Interviewer: The target is the Arabidopsis thaliana transcription factor PRE4: MSSRKSRSRQTGASMITDEQINDLVLQLHRLLPELANNRRSGKVSASRVLQETCSYIRNLSKEVDDLSERLSQLLESTDSAQAALIRSLLMQ

The starting nanobody, numbered sequentially along its chain, is: EVQLVESGGRLVRTGGSLRLSCAASGDLSSVIAIGWFRQAPGKEREVVAEISTSDGSTWHADFVKGRFTISRDNAKNTVYLQMNSLKPEDTAVYYCAALVLLPEGYYEDHWGQGTQVTVSS

Computed backbone of the complex, before any changes:
Amino acid sequence: MSSRKSRSRQTGASMITDEQINDLVLQLHRLLPELANNRRSGKVSASRVLQETCSYIRNLSKEVDDLSERLSQLLESTDSAQAALIRSLLMQ
Amino acid sequence: EVQLVESGGRLVRTGGSLRLSCAASGDLSSVIAIGWFRQAPGKEREVVAEISTSDGSTWHADFVKGRFTISRDNAKNTVYLQMNSLKPEDTAVYYCAALVLLPEGYYEDHWGQGTQVTVSS
Repeated sequence: MSSRKSRSRQTGASMITDEQINDLVLQLHRLLPELANNRRSGKVSASRVLQETCSYIRNLSKEVDDLSERLSQLLESTDSAQAALIRSLLMQ
Repeated sequence: EVQLVESGGRLVRTGGSLRLSCAASGDLSSVIAIGWFRQAPGKEREVVAEISTSDGSTWHADFVKGRFTISRDNAKNTVYLQMNSLKPEDTAVYYCAALVLLPEGYYEDHWGQGTQVTVSS
């Protein structure tokens, strides 16, 4: 009958309970410990936690792309069996 | 509103064991998780372990897996960190923190004052 989601404002979407949102927030912090390390004073919303998570993921993706490009450039200047193996793994 | 008091930090030898306690009081109904963090001199604070208050599920950082275990007592207002196989690099101030859901749907961390753990060689 009465819902713990009295604070929920979602309209036209599936019901999402506070417990589900809390679990999502905890799972995001567990998957990305750097976000948990940045927990500080002040209030944050679940929406803000999600935004910060997305930003962090985008930054990591960019770093992976940059490192992959740097490694490819280094391998182009090296002609060895080890470099060829590494190149084949990067192209997968 | 939520108060956390850590205890149990002391000097121990390498290879030793220590159990930290975090006594929680006040209005705990909105606490969704309690965790342990640590801060070594000259380093940034890092999460060590966390326990959900809803289902009791736990999480441990990779650098402590197999050595540290977070748990809750039968009283349910006290969270422990059992620390085994201690190393000098575990030397730090250990903080208990509660993640609280506020009435308007915001989350806020409440921190204890910390307890010093020193591991000697």

Designer: All structures and binding outcomes here are computed predictions, not measurements.

Interviewer: The first round is L102->I, in the binder's CDR3, where leucine rests against the target's K43. What happens?

Designer: Predicted binding is essentially unchanged, so the starting design stays. Isoleucine meets K43 too, suggesting that either hydrophobic shape can lie along the lysine's carbon chain.

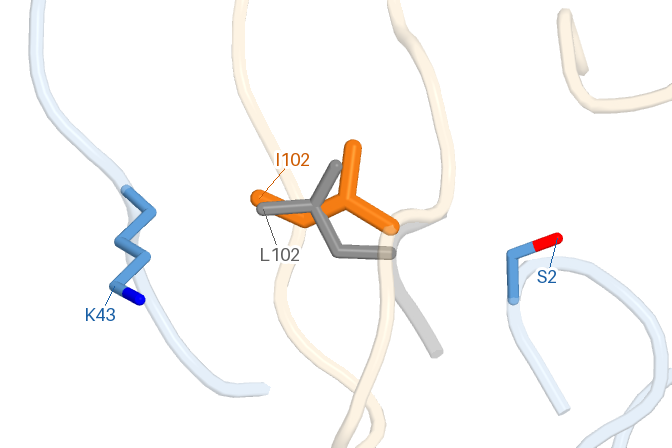
L102->I near target S2 and K43, with the old side chain gray, the new one orange and target residues blue. Each close-up shows one of several predicted models, with close polar atoms joined by dashes; some don't hold up in repeat predictions, and the text doesn't count them.

Interviewer: What about Y107->V + D109->W in CDR3? Y107 hydrogen-bonds to target N22, contacts V25, S45 and A46, and pairs its backbone with V44. D109 forms a salt bridge with target R39.

Designer: Predicted binding is greatly reduced, and no reliable pose emerges. Losing the aromatic ring, losing the charge or adding tryptophan's bulk could each be responsible.

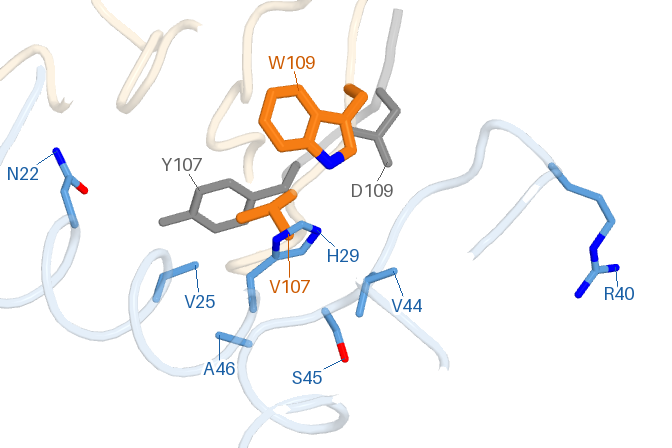
Y107->V + D109->W with target N22, V25, H29, R40 and V44 to A46.

Interviewer: And L99->G? This CDR3 leucine only grazes target L26 and R39.

Designer: It is predicted to be very harmful, leaving the binder's placement uncertain. Such light contacts hardly explain that. Perhaps the side chain supports the loop, which glycine would make more flexible.

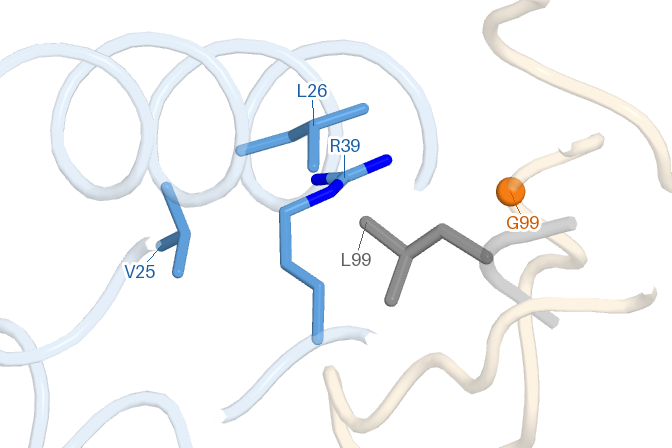
L99->G beside target V25, L26 and R39.

Interviewer: Next is Y107->H alone, replacing the ring that lies against target N22, V25, S45 and A46.

Designer: That makes a much poorer predicted binder, with no dependable pose. Histidine is aromatic and can hydrogen-bond, but it is smaller and more polar, and probably cannot match tyrosine's fit against N22 and V25.

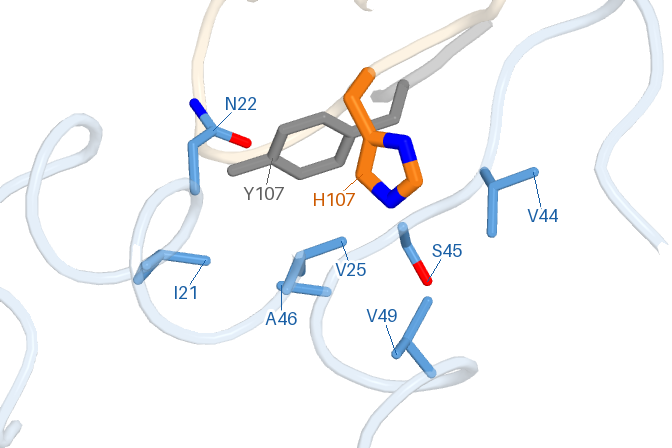
Y107->H among target I21, N22, V25, V44 to A46 and V49.

Interviewer: In CDR2, S52 sits at the edge of contact with target L26 and R30. How does S52->Q fare?

Designer: It is predicted to impair binding. Glutamine hydrogen-bonds to target D23 and leans on L26, but binder V47 loses target A36 and N37, and binder S57 loses its backbone hydrogen bond to R30. The longer side chain may make its contacts by displacing others.

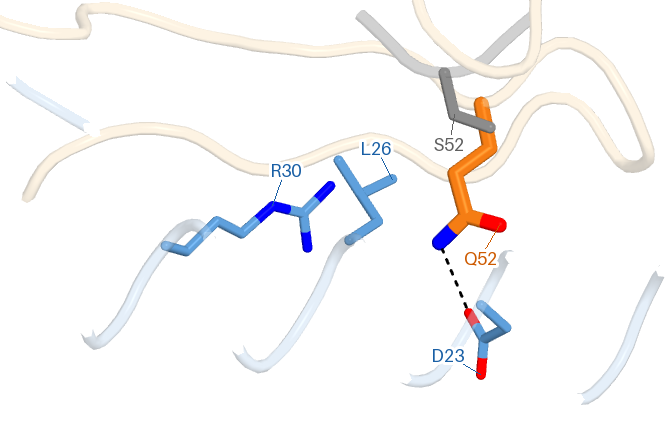
S52->Q with target D23, L26 and R30.

Interviewer: Then comes P103->Y + Y106->S in CDR3. P103 has no lasting target contact, while Y106 lies along target K43, V44 and S45.

Designer: Predicted binding is reduced, and the pose is too uncertain to read. Serine may leave that stretch uncovered, or removing proline may loosen the loop. The starting design remains the best design so far.

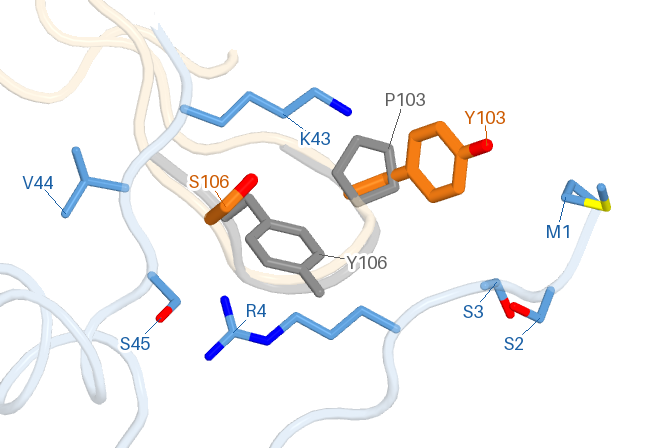
P103->Y + Y106->S with target M1 to R4 and K43 to S45.

Interviewer: What does S52->A do, at the serine that brushes target L26 and R30?

Designer: Predicted binding is slightly improved, making this the best design so far. Alanine touches the same residues just as lightly, and binder E108 now reaches target K43. Considering the glutamine result, I infer that this position suits a small residue and has no need of a hydroxyl.

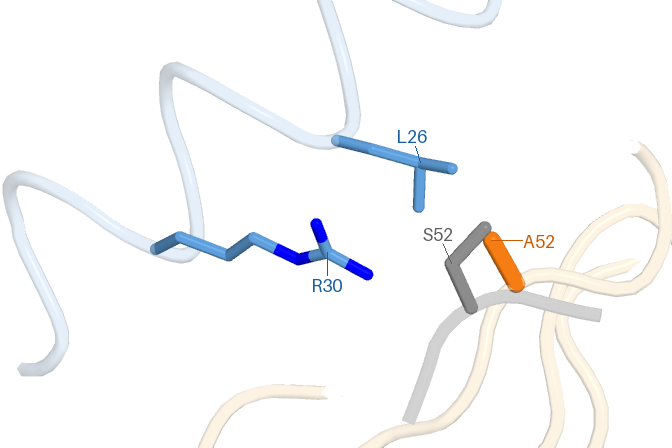
S52->A beside target L26 and R30.

Interviewer: On that design comes E50->D + G105->D. E50, in CDR2, forms a salt bridge with target R39, and G105, in CDR3, skims target V44 to A46.

Designer: The pair is predicted to improve binding, and both mutations carry forward. The shorter D50 switches its salt bridge to target R30. D105 makes a backbone hydrogen bond with target A46, though it sits near the like-charged D18, and binder I32 loses target L26. Acids plausibly suit this arginine-rich target, but this round cannot divide the credit.

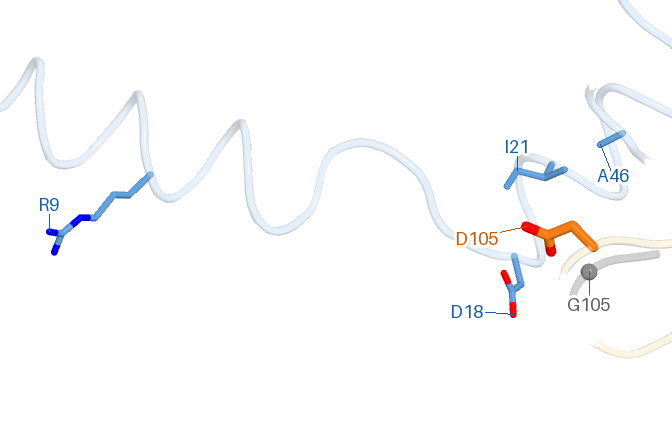
G105->D with target R9, D18, I21 and A46.

Interviewer: How about I32->T + W59->Q? I32, in CDR1, contacts target N22. W59, in CDR2, covers target R30 and P33 and hydrogen-bonds to the R30 backbone.

Designer: Together they are predicted to impair binding severely, and the binder finds no convincing placement. Both trade hydrophobic surface for smaller polar groups, so lost packing at either site could matter.

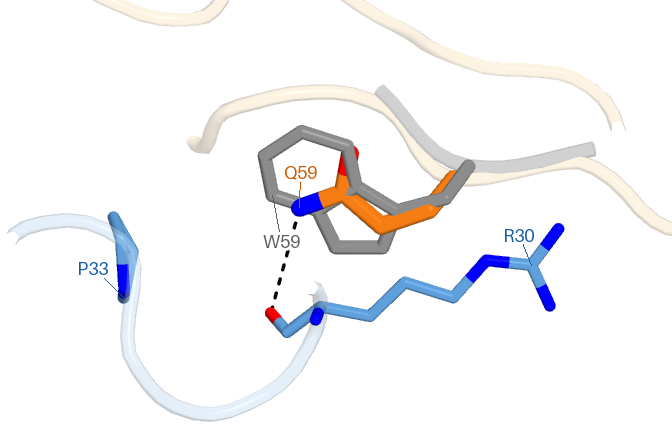
W59->Q beside target R30 and P33.

Interviewer: Binder L99 now has only a glancing contact with target R39. What happens with L99->F?

Designer: Predicted binding is reduced. The ring reaches target V25, L26 and H29, but the binder's framework residue V47 comes away from target P33, A36 and N37. A rigid ring here may prop the surfaces apart.

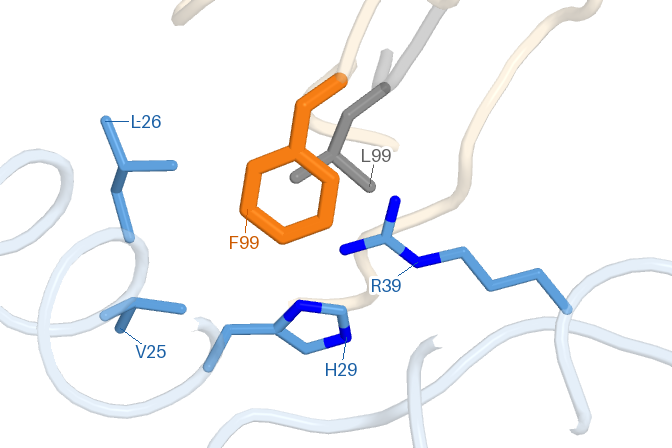
L99->F among target V25, L26, H29 and R39.

Interviewer: And I32->T by itself, at the contact with target N22?

Designer: It is predicted to be harmful. Threonine still meets N22, and binder S29 and S30 gain hydrogen bonds to target K5, so the contacts offer no clear explanation. Isoleucine's greater hydrophobic bulk may help seat CDR1.

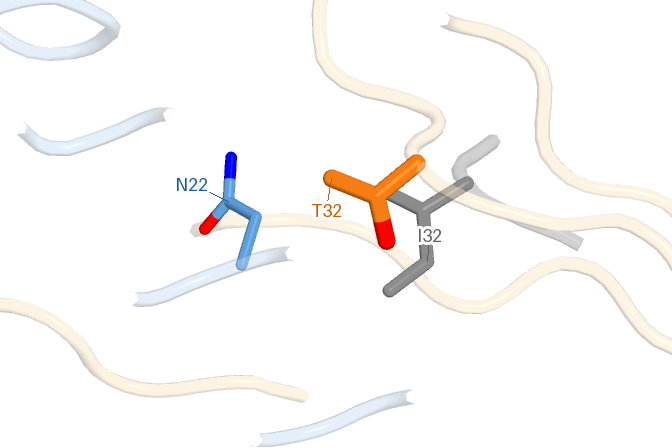
I32->T beside target N22.

Interviewer: L99->R puts a positive charge where leucine grazes target R39. What is the result?

Designer: Predicted binding is about unchanged, and leucine stays. Arginine lies against R39 despite their like charges. Binder R45 gains a hydrogen bond to that residue's backbone, while binder A33 loses target L26, among other shifts. Perhaps a flexible chain supplies the support glycine lacks without phenylalanine's rigid bulk.

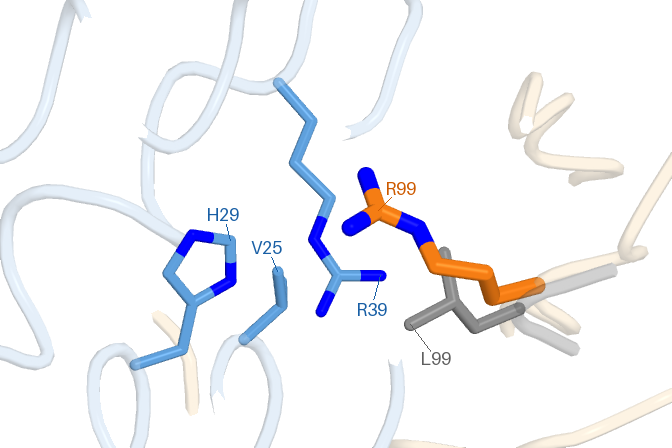
L99->R with target V25, H29 and R39.

Interviewer: Next, D50->E restores glutamate where aspartate forms a salt bridge with target R30.

Designer: This is a far poorer predicted binder. Glutamate returns to target R39, binder S57 loses its hydrogen bonds to R30, and binder V47 loses target P33. The charge is the same, so length appears to matter, with the shorter acid helping to hold CDR2 against R30.

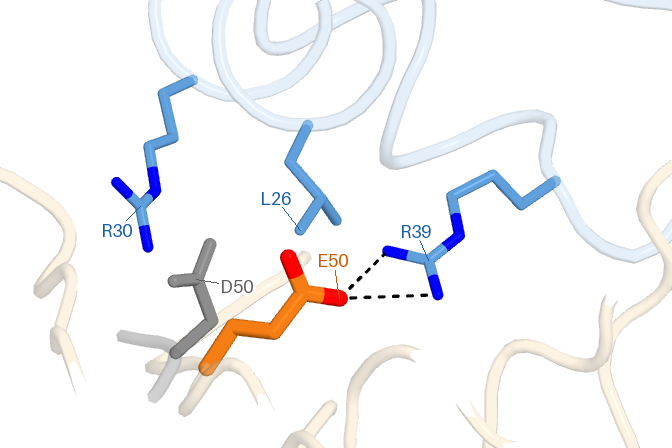
D50->E with target L26, R30 and R39.

Interviewer: What about W59->E, at the tryptophan spanning target R30 and P33?

Designer: Predicted binding is reduced. Glutamate still touches R30, but the P33 contact and the hydrogen bond to R30's backbone are gone, and no salt bridge appears. An opposite charge seems a poor substitute for a broad ring that can also donate a hydrogen bond.

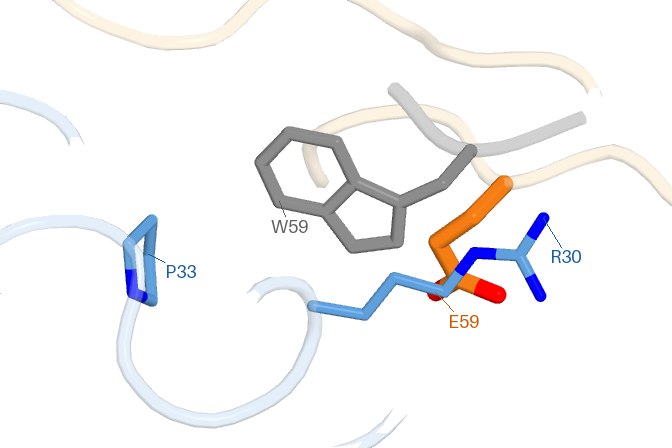
W59->E beside target R30 and P33.

Interviewer: Now E108->T + D109->N, in CDR3. E108 rests on target K43, and D109 has its salt bridge with target R39.

Designer: They are predicted to be very harmful. T108 keeps K43 and hydrogen-bonds to the backbone of target G42, but N109 leaves R39 and only skims H29, A36 and G42. Binder V47 also loses its hold. The missing salt bridge is a plausible cause, though neither mutation is isolated.

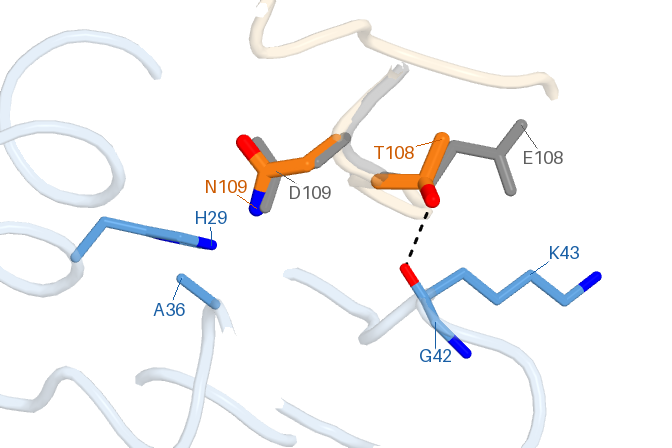
E108->T + D109->N, with the old binder laid onto the new pose, near target H29, A36, G42 and K43.

Interviewer: How does S30->G + A52->S do? S30, in CDR1, has no consistent target contact, and A52 lightly touches target L26 and R30.

Designer: The combination is predicted to impair binding. Contacts at both positions stay as they were, so they do not explain it. The result fits the earlier slight preference for alanine, but glycine could also loosen CDR1.

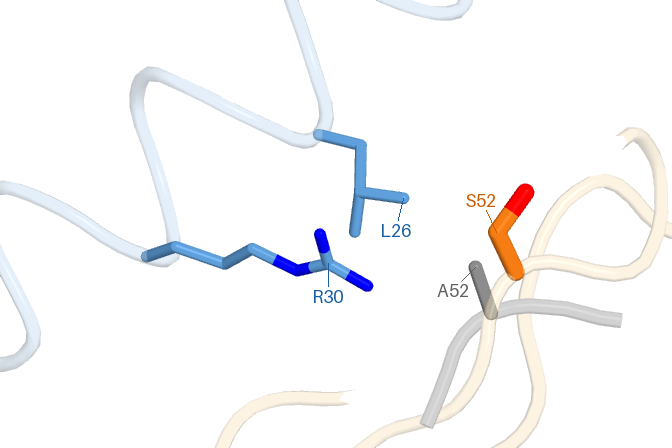
A52->S beside target L26 and R30.

Interviewer: And L101->S, at a CDR3 leucine that just brushes target N22?

Designer: It is predicted to be helpful and gives the new best design so far. Serine brushes N22 as well, while binder D105 gains contact with target I21. A small polar residue may let the loop settle where leucine's bulk adds little.

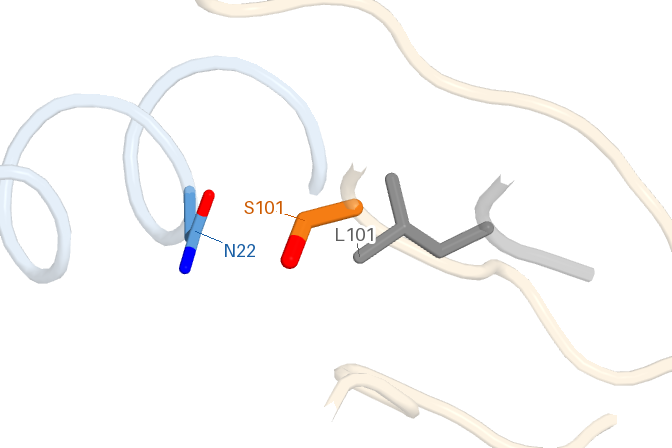
L101->S beside target N22.

Interviewer: What about S54->Y + E108->Y? S54, in CDR2, has no regular partner on the target, and E108 contacts target K43.

Designer: Predicted binding is sharply reduced, and the binder changes position. Y54 hydrogen-bonds to target E19 and Y108 lies on target A36 and R39, but binder W59 loses its hydrogen bond to R30, and both it and V47 lose target P33. Either new ring might draw the binder into a less favorable placement.

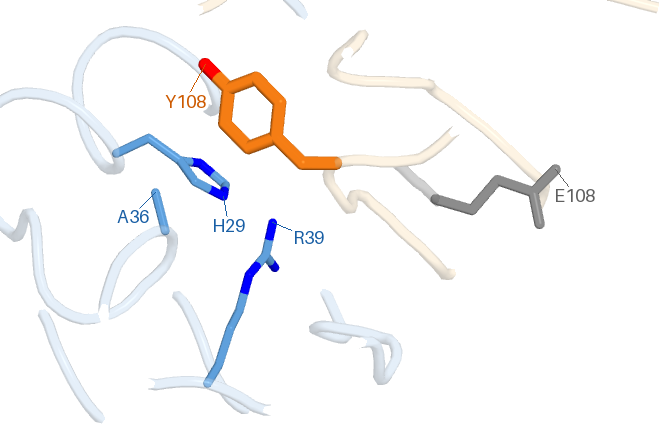
E108->Y, with the old binder laid onto the new pose, near target H29, A36 and R39.

Interviewer: Then there is S30->G + D105->G. S30 still lacks a stable contact. D105 now forms salt bridges with target R7 and R9, touches I21 near D18, and pairs its backbone with A46.

Designer: Predicted binding is greatly reduced. G105 keeps the backbone bond but loses the salt bridges and I21, and binder V47 leaves target P33, A36 and N37. That points toward the aspartate side chain, although S30->G may contribute.

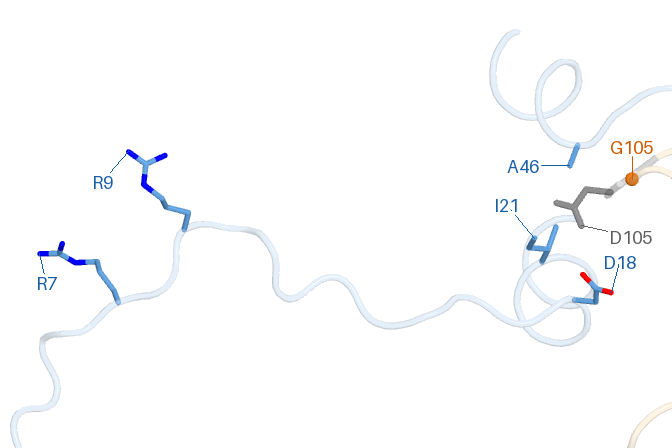
D105->G with target R7, R9, D18, I21 and A46.

Interviewer: Which design is best overall?

Designer: The one carrying E50->D + S52->A + L101->S + G105->D. It is a far better predicted binder than the start, with moderate confidence in its modelled interface. Its sequence is: EVQLVESGGRLVRTGGSLRLSCAASGDLSSVIAIGWFRQAPGKEREVVADIATSDGSTWHADFVKGRFTISRDNAKNTVYLQMNSLKPEDTAVYYCAALVSLPEDYYEDHWGQGTQVTVSS

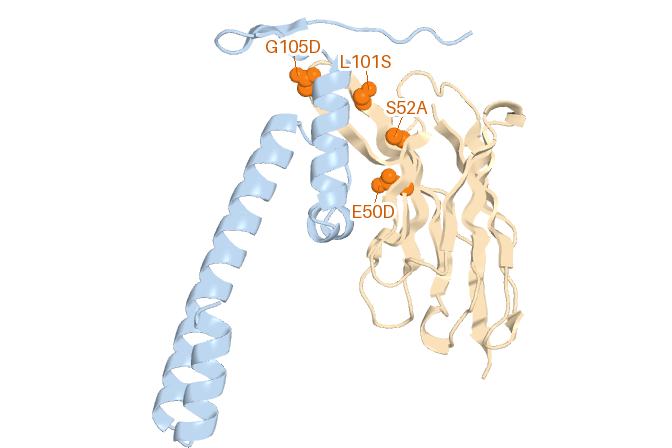
The whole final complex, with the target pale blue, the binder pale orange and side chains that differ from the start as orange spheres.

Interviewer: So what does this target want from a binder?

Designer: The predictions favor acids placed precisely against the target's arginines: binder D50 at R30, D105 at R7 and R9, and D109 at R39. The case for aspartate over glutamate at 50 is direct, whereas support for D105 and D109 comes from contacts and paired mutations.

They also favor large aromatics, with binder W59 over target R30 and P33, Y107 against N22, V25 and A46, and, less certainly, Y106 along K43 to S45. Around these, they prefer isoleucine to threonine at binder position 32, small residues at 52 and 101, and leucine or arginine at 99.

They disfavor glycine or phenylalanine at 99, glutamine at 52, glutamate at 59 and histidine at 107. Several poorer predicted binders gain new contacts while pulling framework V47 away from target P33, A36 or N37, so the predictions favor keeping that patch seated over adding contacts at its expense.